# Fitting a helical minibinder to the ChsH2 zinc ribbon protein

The starting design is a 70-residue minibinder with three helices, set against a bacterial target, the ChsH2 rubredoxin-like zinc ribbon domain-containing protein.

Target: MEEREERLSQERIMEIRYRWSAGPYLGRFLAELRDKGKFYVVRCPGCERFLLPPRIVCSTCYTRIPEYPDGWIALSGRGILLDWQRVIYPQMDPETGEVRDEPFLHGTFRLDHDLLFVHYLGPADLDEGRLQEGMKVEMVMKPQEQREGKVTDIHYFRIVED

Starting design: GEEDRLELLREFLREIDEYFYERGFFDPEFVLLVKIYLPDLFEQHPGGSREEYRELFFELLDFFAEEYHQ

Backbone model:
Amino acid sequence: MEEREERLSQERIMEIRYRWSAGPYLGRFLAELRDKGKFYVVRCPGCERFLLPPRIVCSTCYTRIPEYPDGWIALSGRGILLDWQRVIYPQMDPETGEVRDEPFLHGTFRLDHDLLFVHYLGPADLDEGRLQEGMKVEMVMKPQEQREGKVTDIHYFRIVED
Amino acid sequence: GEEDRLELLREFLREIDEYFYERGFFDPEFVLLVKIYLPDLFEQHPGGSREEYRELFFELLDFFAEEYHQ
Repeated sequence: MEEREERLSQERIMEIRYRWSAGPYLGRFLAELRDKGKFYVVRCPGCERFLLPPRIVCSTCYTRIPEYPDGWIALSGRGILLDWQRVIYPQMDPETGEVRDEPFLHGTFRLDHDLLFVHYLGPADLDEGRLQEGMKVEMVMKPQEQREGKVTDIHYFRIVED
Repeated sequence: GEEDRLELLREFLREIDEYFYERGFFDPEFVLLVKIYLPDLFEQHPGGSREEYRELFFELLDFFAEEYHQ
């Protein structure tokens, strides 16, 4: 396993980066998020599992998943905080000097349909000391004019006060 | 149980960060995208060993490289 990890060379990582493009599943998921603020999951017609993000083949039953809109269901954007951890990559890109304003925490959330989802937990000034498993969360979208068709068009999830 | 799987997920989320950081890959958007696929990978392969999940992670990277050129 260590040899396999080393074999995922910088060349292959660069290939992934340059060959990375959105298709009719991930691309449509990101477009609906950008253009309409819709956070979609797809239900597999073969086994009824929910697939987040939508993908072309169900890895459980190998059924081909229909393209949008068949079986695509909008999530509420609300859930429960299960865990959180600090990200370790630098705030400033060492190659470009670009400062990122993304929150430094990734949360693990339980969403509609018992789905697990990992995303930024924010806002950036969130008091980490107040966090507890089981807290309610909701997604916060970037303003539409700032959306780029990326998963970070969901800016972060925030704690919902009762 | 579920607690064991959540702990394993937590460990792999950290290992993903370390893996890309150590190799000089600074695309937090892509790293996050990989992380959002990880829970589904765990749910579709219950009872997998740590090594089996590591193999599936590399298969996921290959999937991204191949599927989005078409």

Helix 1 lies along the target's strand from L82 to R86 and reaches the loop at I88, Y89 and P90. Helix 2 covers the target's strand from L116 to Y120, between the loops carrying V151 and R55. Helix 3 touches target W20 and R4. All structures and effects here come from a predictive model, not from measurement, and real binding may differ.

Each mutant is made from the running best, initially the starting design, and compared with it. Mutations are always in the binder.

## Helix 2 and the flanking loops

What do P39A in helix 2 and H45F in the following loop do? Together they are predicted to strengthen binding, and both enter the running best. A39 only grazes target L116, where the proline rested, while F45 gains a contact with target S59. Binder L32 also reaches target V118, and binder D40 hydrogen-bonds to the backbone of target L52. Removing a proline may let the helix settle, but neither mutation is tested alone.

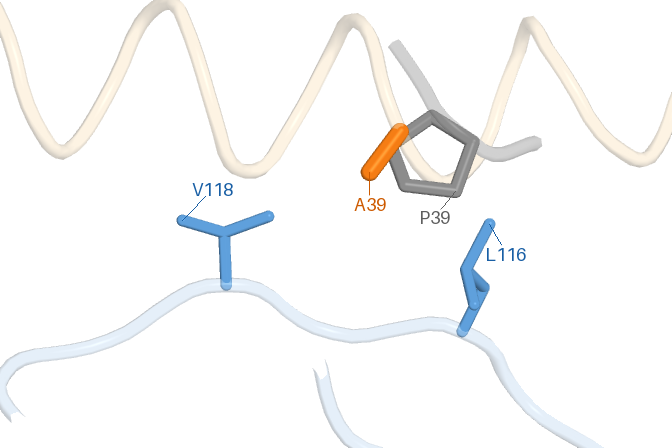
P39A beside target L116 and V118, with the old side chain in gray, the new one in orange and target residues in blue. Only one of the repeated predictions is pictured each time, with dashes for its possible hydrogen bonds; the description keeps to bonds found in a majority of the models.

How does D17N in helix 1 fare with F45M? Predicted binding is reduced, so both are dropped. The neutral amide of N17 hydrogen-bonds to target Q85 and Y89, where the aspartate made little contact. However, M45 leaves target S59, and binder R10 loses its bond to the backbone of target W84. These losses may outweigh the new bonds.

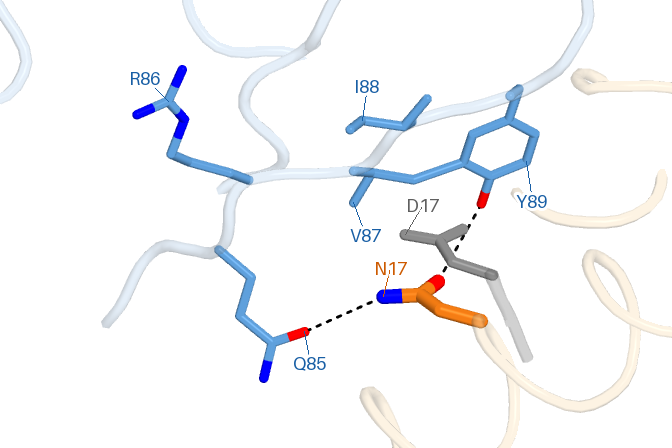
D17N alongside the target stretch from Q85 to Y89.

What comes of Y21F in helix 1 and F26Y in the next loop? Predicted binding is about the same, and the running best stands. Without its hydroxyl, ring 21 moves from target I88 and P90 to Y89. Ring 26 gains a hydroxyl and loosens its contact with target P90 and P94. This edge seems to tolerate different aromatic arrangements.

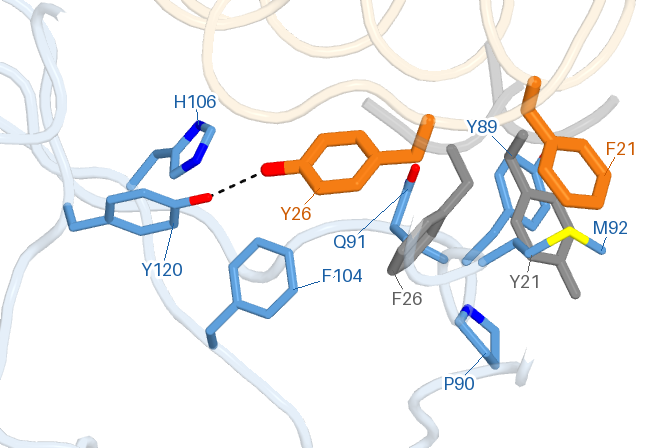
F26Y and Y21F near target Y89, P90, Q91 and M92.

Does it matter if the first loop takes F25A and helix 3 takes L60E? By the model, the mutant is about as likely to bind, and it is not kept. Neither original side chain has a lasting target partner. A25 brushes target Q10 and E60 hydrogen-bonds to target S59, so an added polar contact need not bring a net gain.

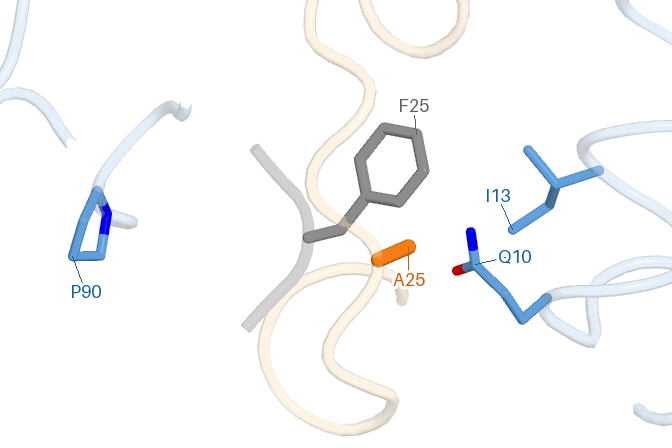
F25A with target Q10, I13 and P90.

What about D40S and L41R, neighbours in helix 2? Predicted binding is essentially unchanged, and neither is retained. Serine keeps the aspartate's bond to the backbone of target L52 and replaces the salt bridge to target R55 with a hydrogen bond. R41 lies more fully against target S59 than leucine does. In this pairing, a small polar group appears able to stand in for the charge at 40.

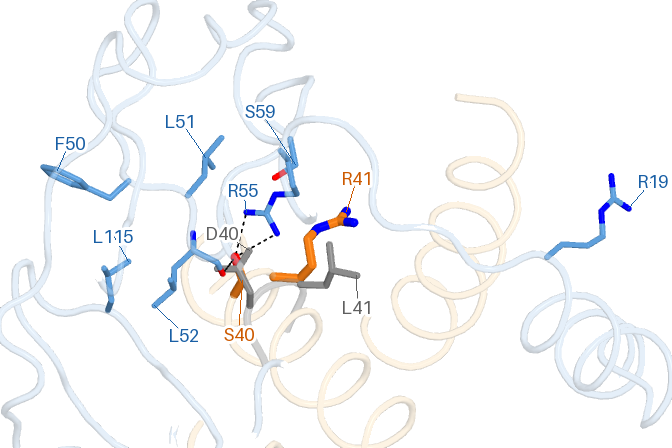
D40S and L41R among target L52, R55 and S59.

## The target's strands and their margins

How does the complex respond to L9Y and R10D in helix 1, with E59K in helix 3? The set is predicted to destabilize it greatly and is discarded. R10 forms a salt bridge with target D83 and hydrogen bonds with target W84 and Q85. D10 loses these and puts a negative charge beside D83, a plausible main cause. Y9 still touches target L116 and adds V118, though its bulk could contribute, while position 59 stays out of contact.

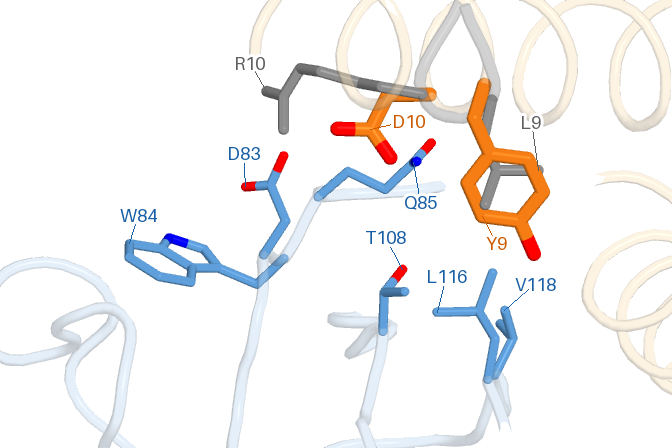
R10D and L9Y facing target D83, W84, Q85, L116 and V118.

What follows from R14E in helix 1, F26N in the first loop and E52Q in helix 3? This mutant is less likely to bind, by the model, and is set aside. N26 trades ring contacts with target prolines for hydrogen bonds to the backbone of target P90 and M92. Position 14 still only skims target Q85, and 52 has no partner. Elsewhere, binder V31 leaves target Y89 and binder D40 loses its bond to target L52, which may offset the gains.

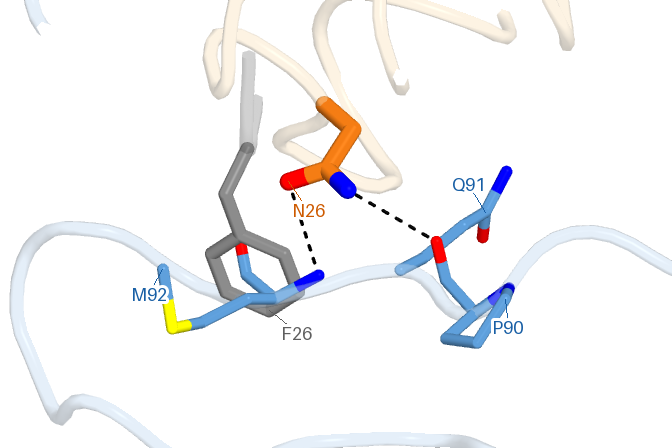
F26N beside target P90, Q91 and M92, with the old binder laid onto the new pose.

What happens with K35L in helix 2 and E52K in helix 3? Predicted binding is sharply reduced, and the running best is unaltered. The model cannot place this mutant reliably, so only the old contacts offer clues. K35 lies against target H106 and V118 and hydrogen-bonds to H106, whereas E52 has no steady partner. Leucine lacks lysine's reach and polar tip, which may be what this site needs, although the charge reversal at 52 cannot be excluded.

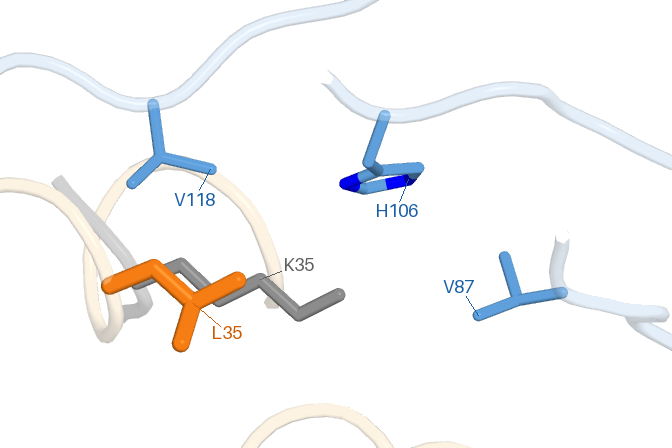
K35L with target V87, H106 and V118.

Do G24K in the first loop and L33M in helix 2 make a difference? They leave predicted binding much as it is and are not adopted. Position 24 remains off the interface. The flexible methionine keeps leucine's contact with target W20 and extends to target V151, suggesting room for either hydrophobic side chain.

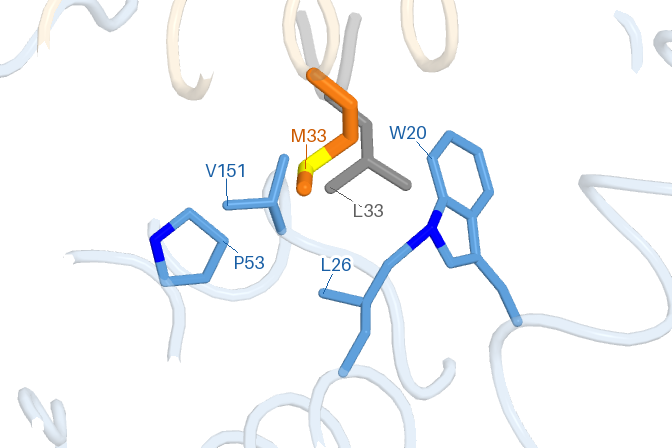
L33M among target W20, L26, P53 and V151.

## The two ends of helix 2

What is the effect of F26P just before helix 2, E43T near its end and R54E in helix 3? The combination is predicted to stabilize the complex and becomes the running best. T43 gives up glutamate's salt bridge to target R110, instead resting on target L115 and hydrogen-bonding to the backbone of target L116. The binder shifts, bringing A39 against target F117. P26 loses the old ring's contacts, and 54 has none either way. A short polar residue at 43 may allow a closer fit to the strand, though the credit belongs to the whole set.

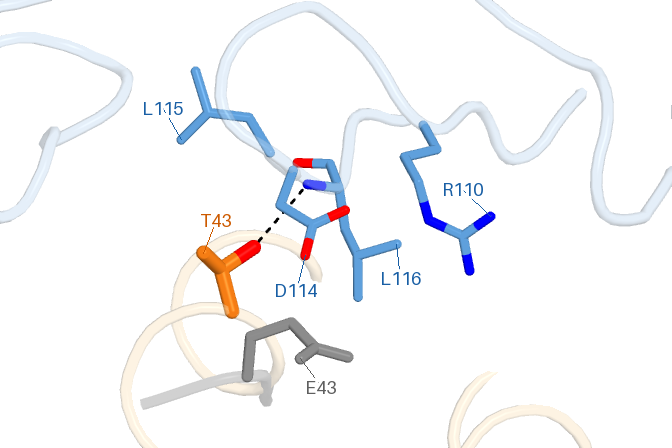
E43T next to target R110, D114, L115 and L116.

How do P28L and E29Q, at the start of helix 2, fare with D62H in helix 3? They are predicted to weaken binding severely and are rejected. No dependable arrangement emerges for the mutant. In the running best, P28 rests on target Y89, E29 hydrogen-bonds to the backbone of target V151 and T152, and D62 has no partner. A carboxylate accepts bonds from backbone NH groups well, so a neutral amide may be a poor substitute, but losing the proline could also matter.

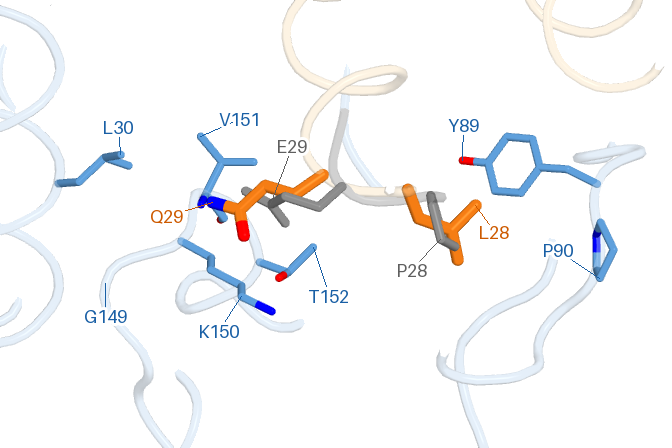
E29Q and P28L near target Y89, K150, V151 and T152, with the mutant laid onto the earlier design's pose.

What does Y21H in helix 1 do alongside L33M? Predicted binding holds roughly level, so the running best stays. The smaller histidine ring keeps target Y89 but loses P90. M33 reaches target L26 and V151, where leucine now makes little contact. Modest losses and gains may cancel.

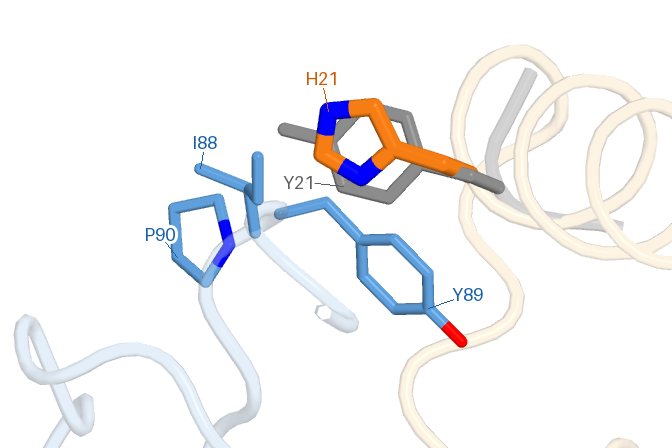
Y21H against target I88, Y89 and P90.

And T43V in helix 2 with E59M in helix 3? The pair is predicted to weaken binding and is not carried forward. Valine resembles threonine in shape and still touches target L115, but it has no hydroxyl, and the bond to the backbone of target L116 disappears. M59 loses the salt bridge that E59 now makes with target R17, and the binder shifts. Either polar loss could be responsible.

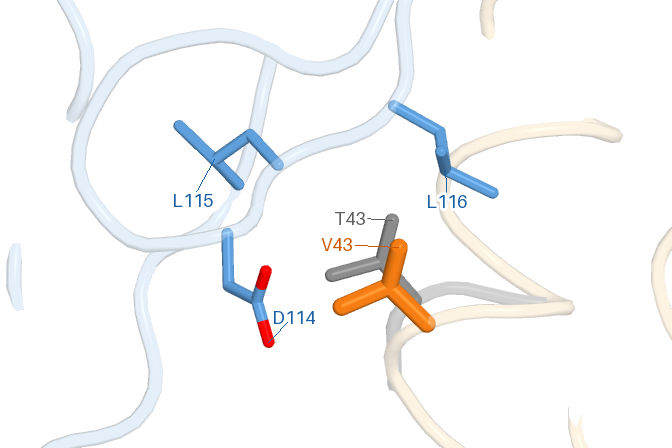
T43V beside target D114, L115 and L116.

## Along the faces of helices 1 and 2

What results from L6I and L13S in helix 1, together with L33M? The complex is predicted to be about as stable, and none is kept. I6 holds leucine's contact with target L82 and adds D83 and L116, while the small, polar S13 lets go of target V118. M33 makes fuller contact with target V151. The leucine at 13 seems dispensable, at least in this company.

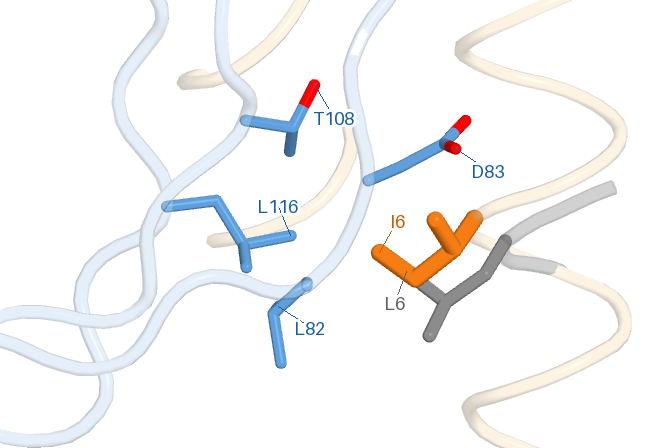
L6I with target L82, D83, T108 and L116.

How does L13A combine with P28I and E29K? By the model, this mutant is far less likely to bind, and it is dropped. Its placement is too uncertain to read new contacts. The mutations remove the side chains that meet target V118, Y89 and the K150 to T152 loop. Lysine cannot accept glutamate's hydrogen bonds and might repel target K150. Since the L13S mutant is tolerated, suspicion falls again on positions 28 and 29.

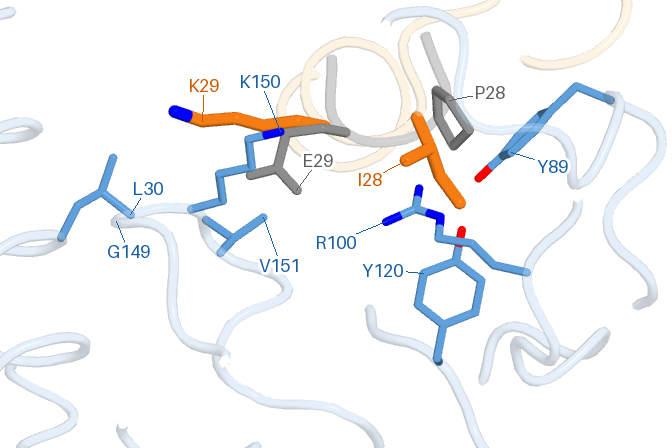
E29K and P28I near target Y89, K150 and V151, with the mutant laid onto the earlier design's pose.

Does R14N in helix 1, with E55A and L56F in helix 3, change things? Predicted binding is practically unchanged, as is the choice of running best. N14 exchanges arginine's contact with target I88 for a hydrogen bond to target Q85. Binder D17 also bonds to Q85, while binder R10 loses its bonds there and at target W84, so the network may simply rearrange. Positions 55 and 56 stay clear of the target.

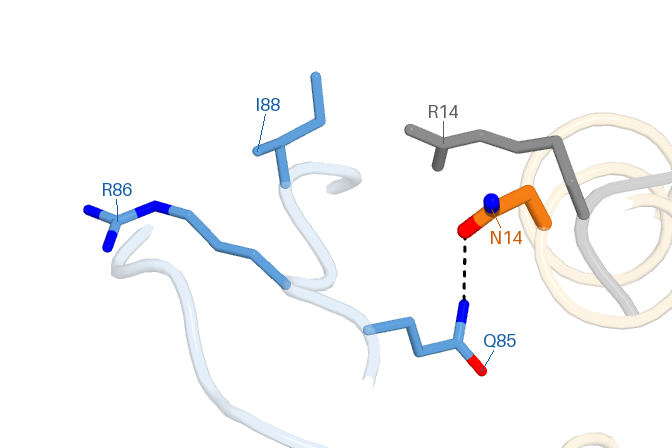
R14N beside target Q85, R86 and I88.

What of E18K in helix 1 and L56M in helix 3? The model finds binding about equally likely, and the pair is left behind. Position 18 moves from target I88 to Y89, and 56 remains out of contact. Neither residue at 18 forms a salt bridge with the target, which may explain why reversing the charge matters little.

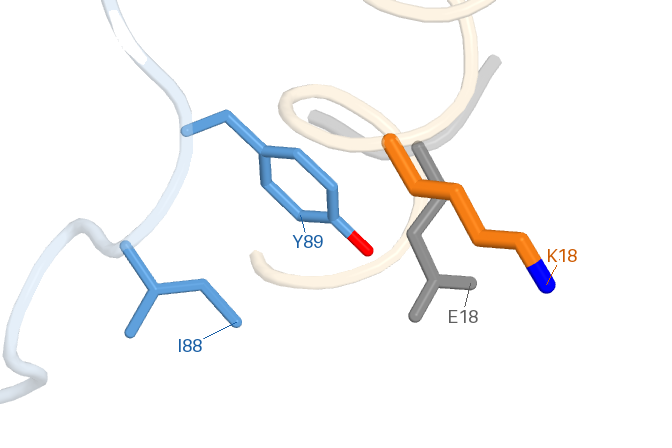
E18K with target I88 and Y89.

Where do I36G in helix 2, F45S in the following loop and E66W in helix 3 lead? They are predicted to destabilize the complex markedly and are discarded. I36 nestles against target F117 and V151, whereas glycine only brushes target L52. The binder moves, and its E29 loses bonds to target V151 and T152. S45 loses a faint contact with target S59, and 66 has none before or after. Glycine probably leaves a hydrophobic gap and may loosen the helix.

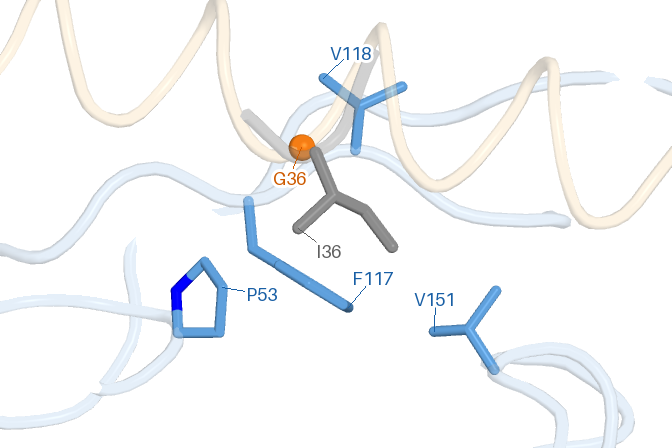
I36G among target P53, F117, V118 and V151.

What do L9A, Y37F and E55K, one in each helix, produce? Predicted binding is greatly reduced, and none is retained. A9 loses light contacts with target T108 and L116, F37 keeps target W20 but swaps P53 for I16, and 55 still has no partner. The binder shifts, and its E2, L6 and R10 lose contacts with target R110, L82 and W84, respectively. The contacts do not reveal which mutation drives this movement.

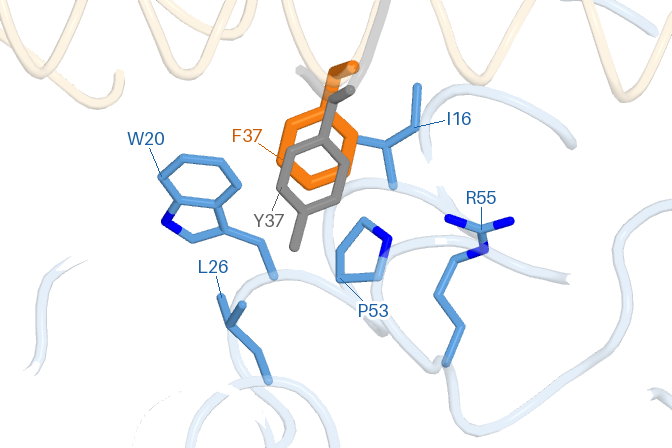
Y37F near target I16, W20 and P53.

## The whole interface

The overall best design carries F26P, P39A, E43T, H45F and R54E, and its predicted binding is greatly improved over the start. The model is confident in its interface.

Final design: GEEDRLELLREFLREIDEYFYERGFPDPEFVLLVKIYLADLFTQFPGGSREEYEELFFELLDFFAEEYHQ

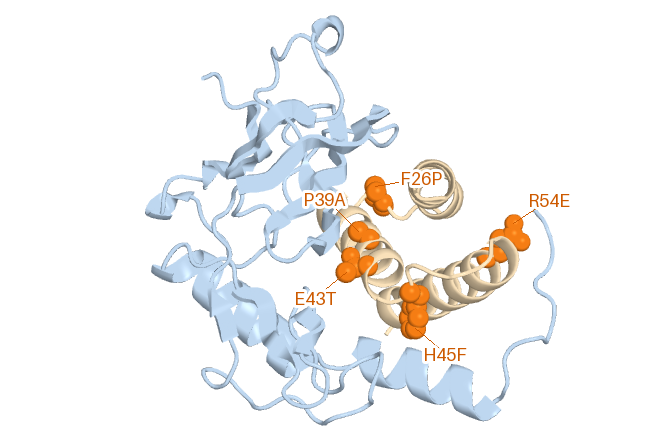
The final complex, with the target in pale blue, the binder in pale orange and side chains that differ from the start as orange spheres.

The predictions favor a binder whose helix 2 fits closely along the target's strand from L115 to Y120. That means hydrophobic side chains at binder positions 32 and 36, a small alanine at 39, and a threonine at 43 that can bond to the target backbone. Around this core, they favor binder P28 against target Y89, E29 at the backbone of target V151 and T152, K35 at target H106, and an acidic or small polar residue at 40 near target R55. On the other helices, the modelled fit uses an aliphatic residue at 6 against target L82, R10 against target D83, and E59 against target R17.

Binder positions 13, 14, 18, 21 and 33 appear more forgiving. The predictions argue against an acid at 10, replacing P28 and E29 together, leucine at 35, glycine at 36, removing the polar groups at both 43 and 59, and combining L9A, Y37F and E55K. Because every mutant carries several mutations, these preferences for individual positions remain inferences.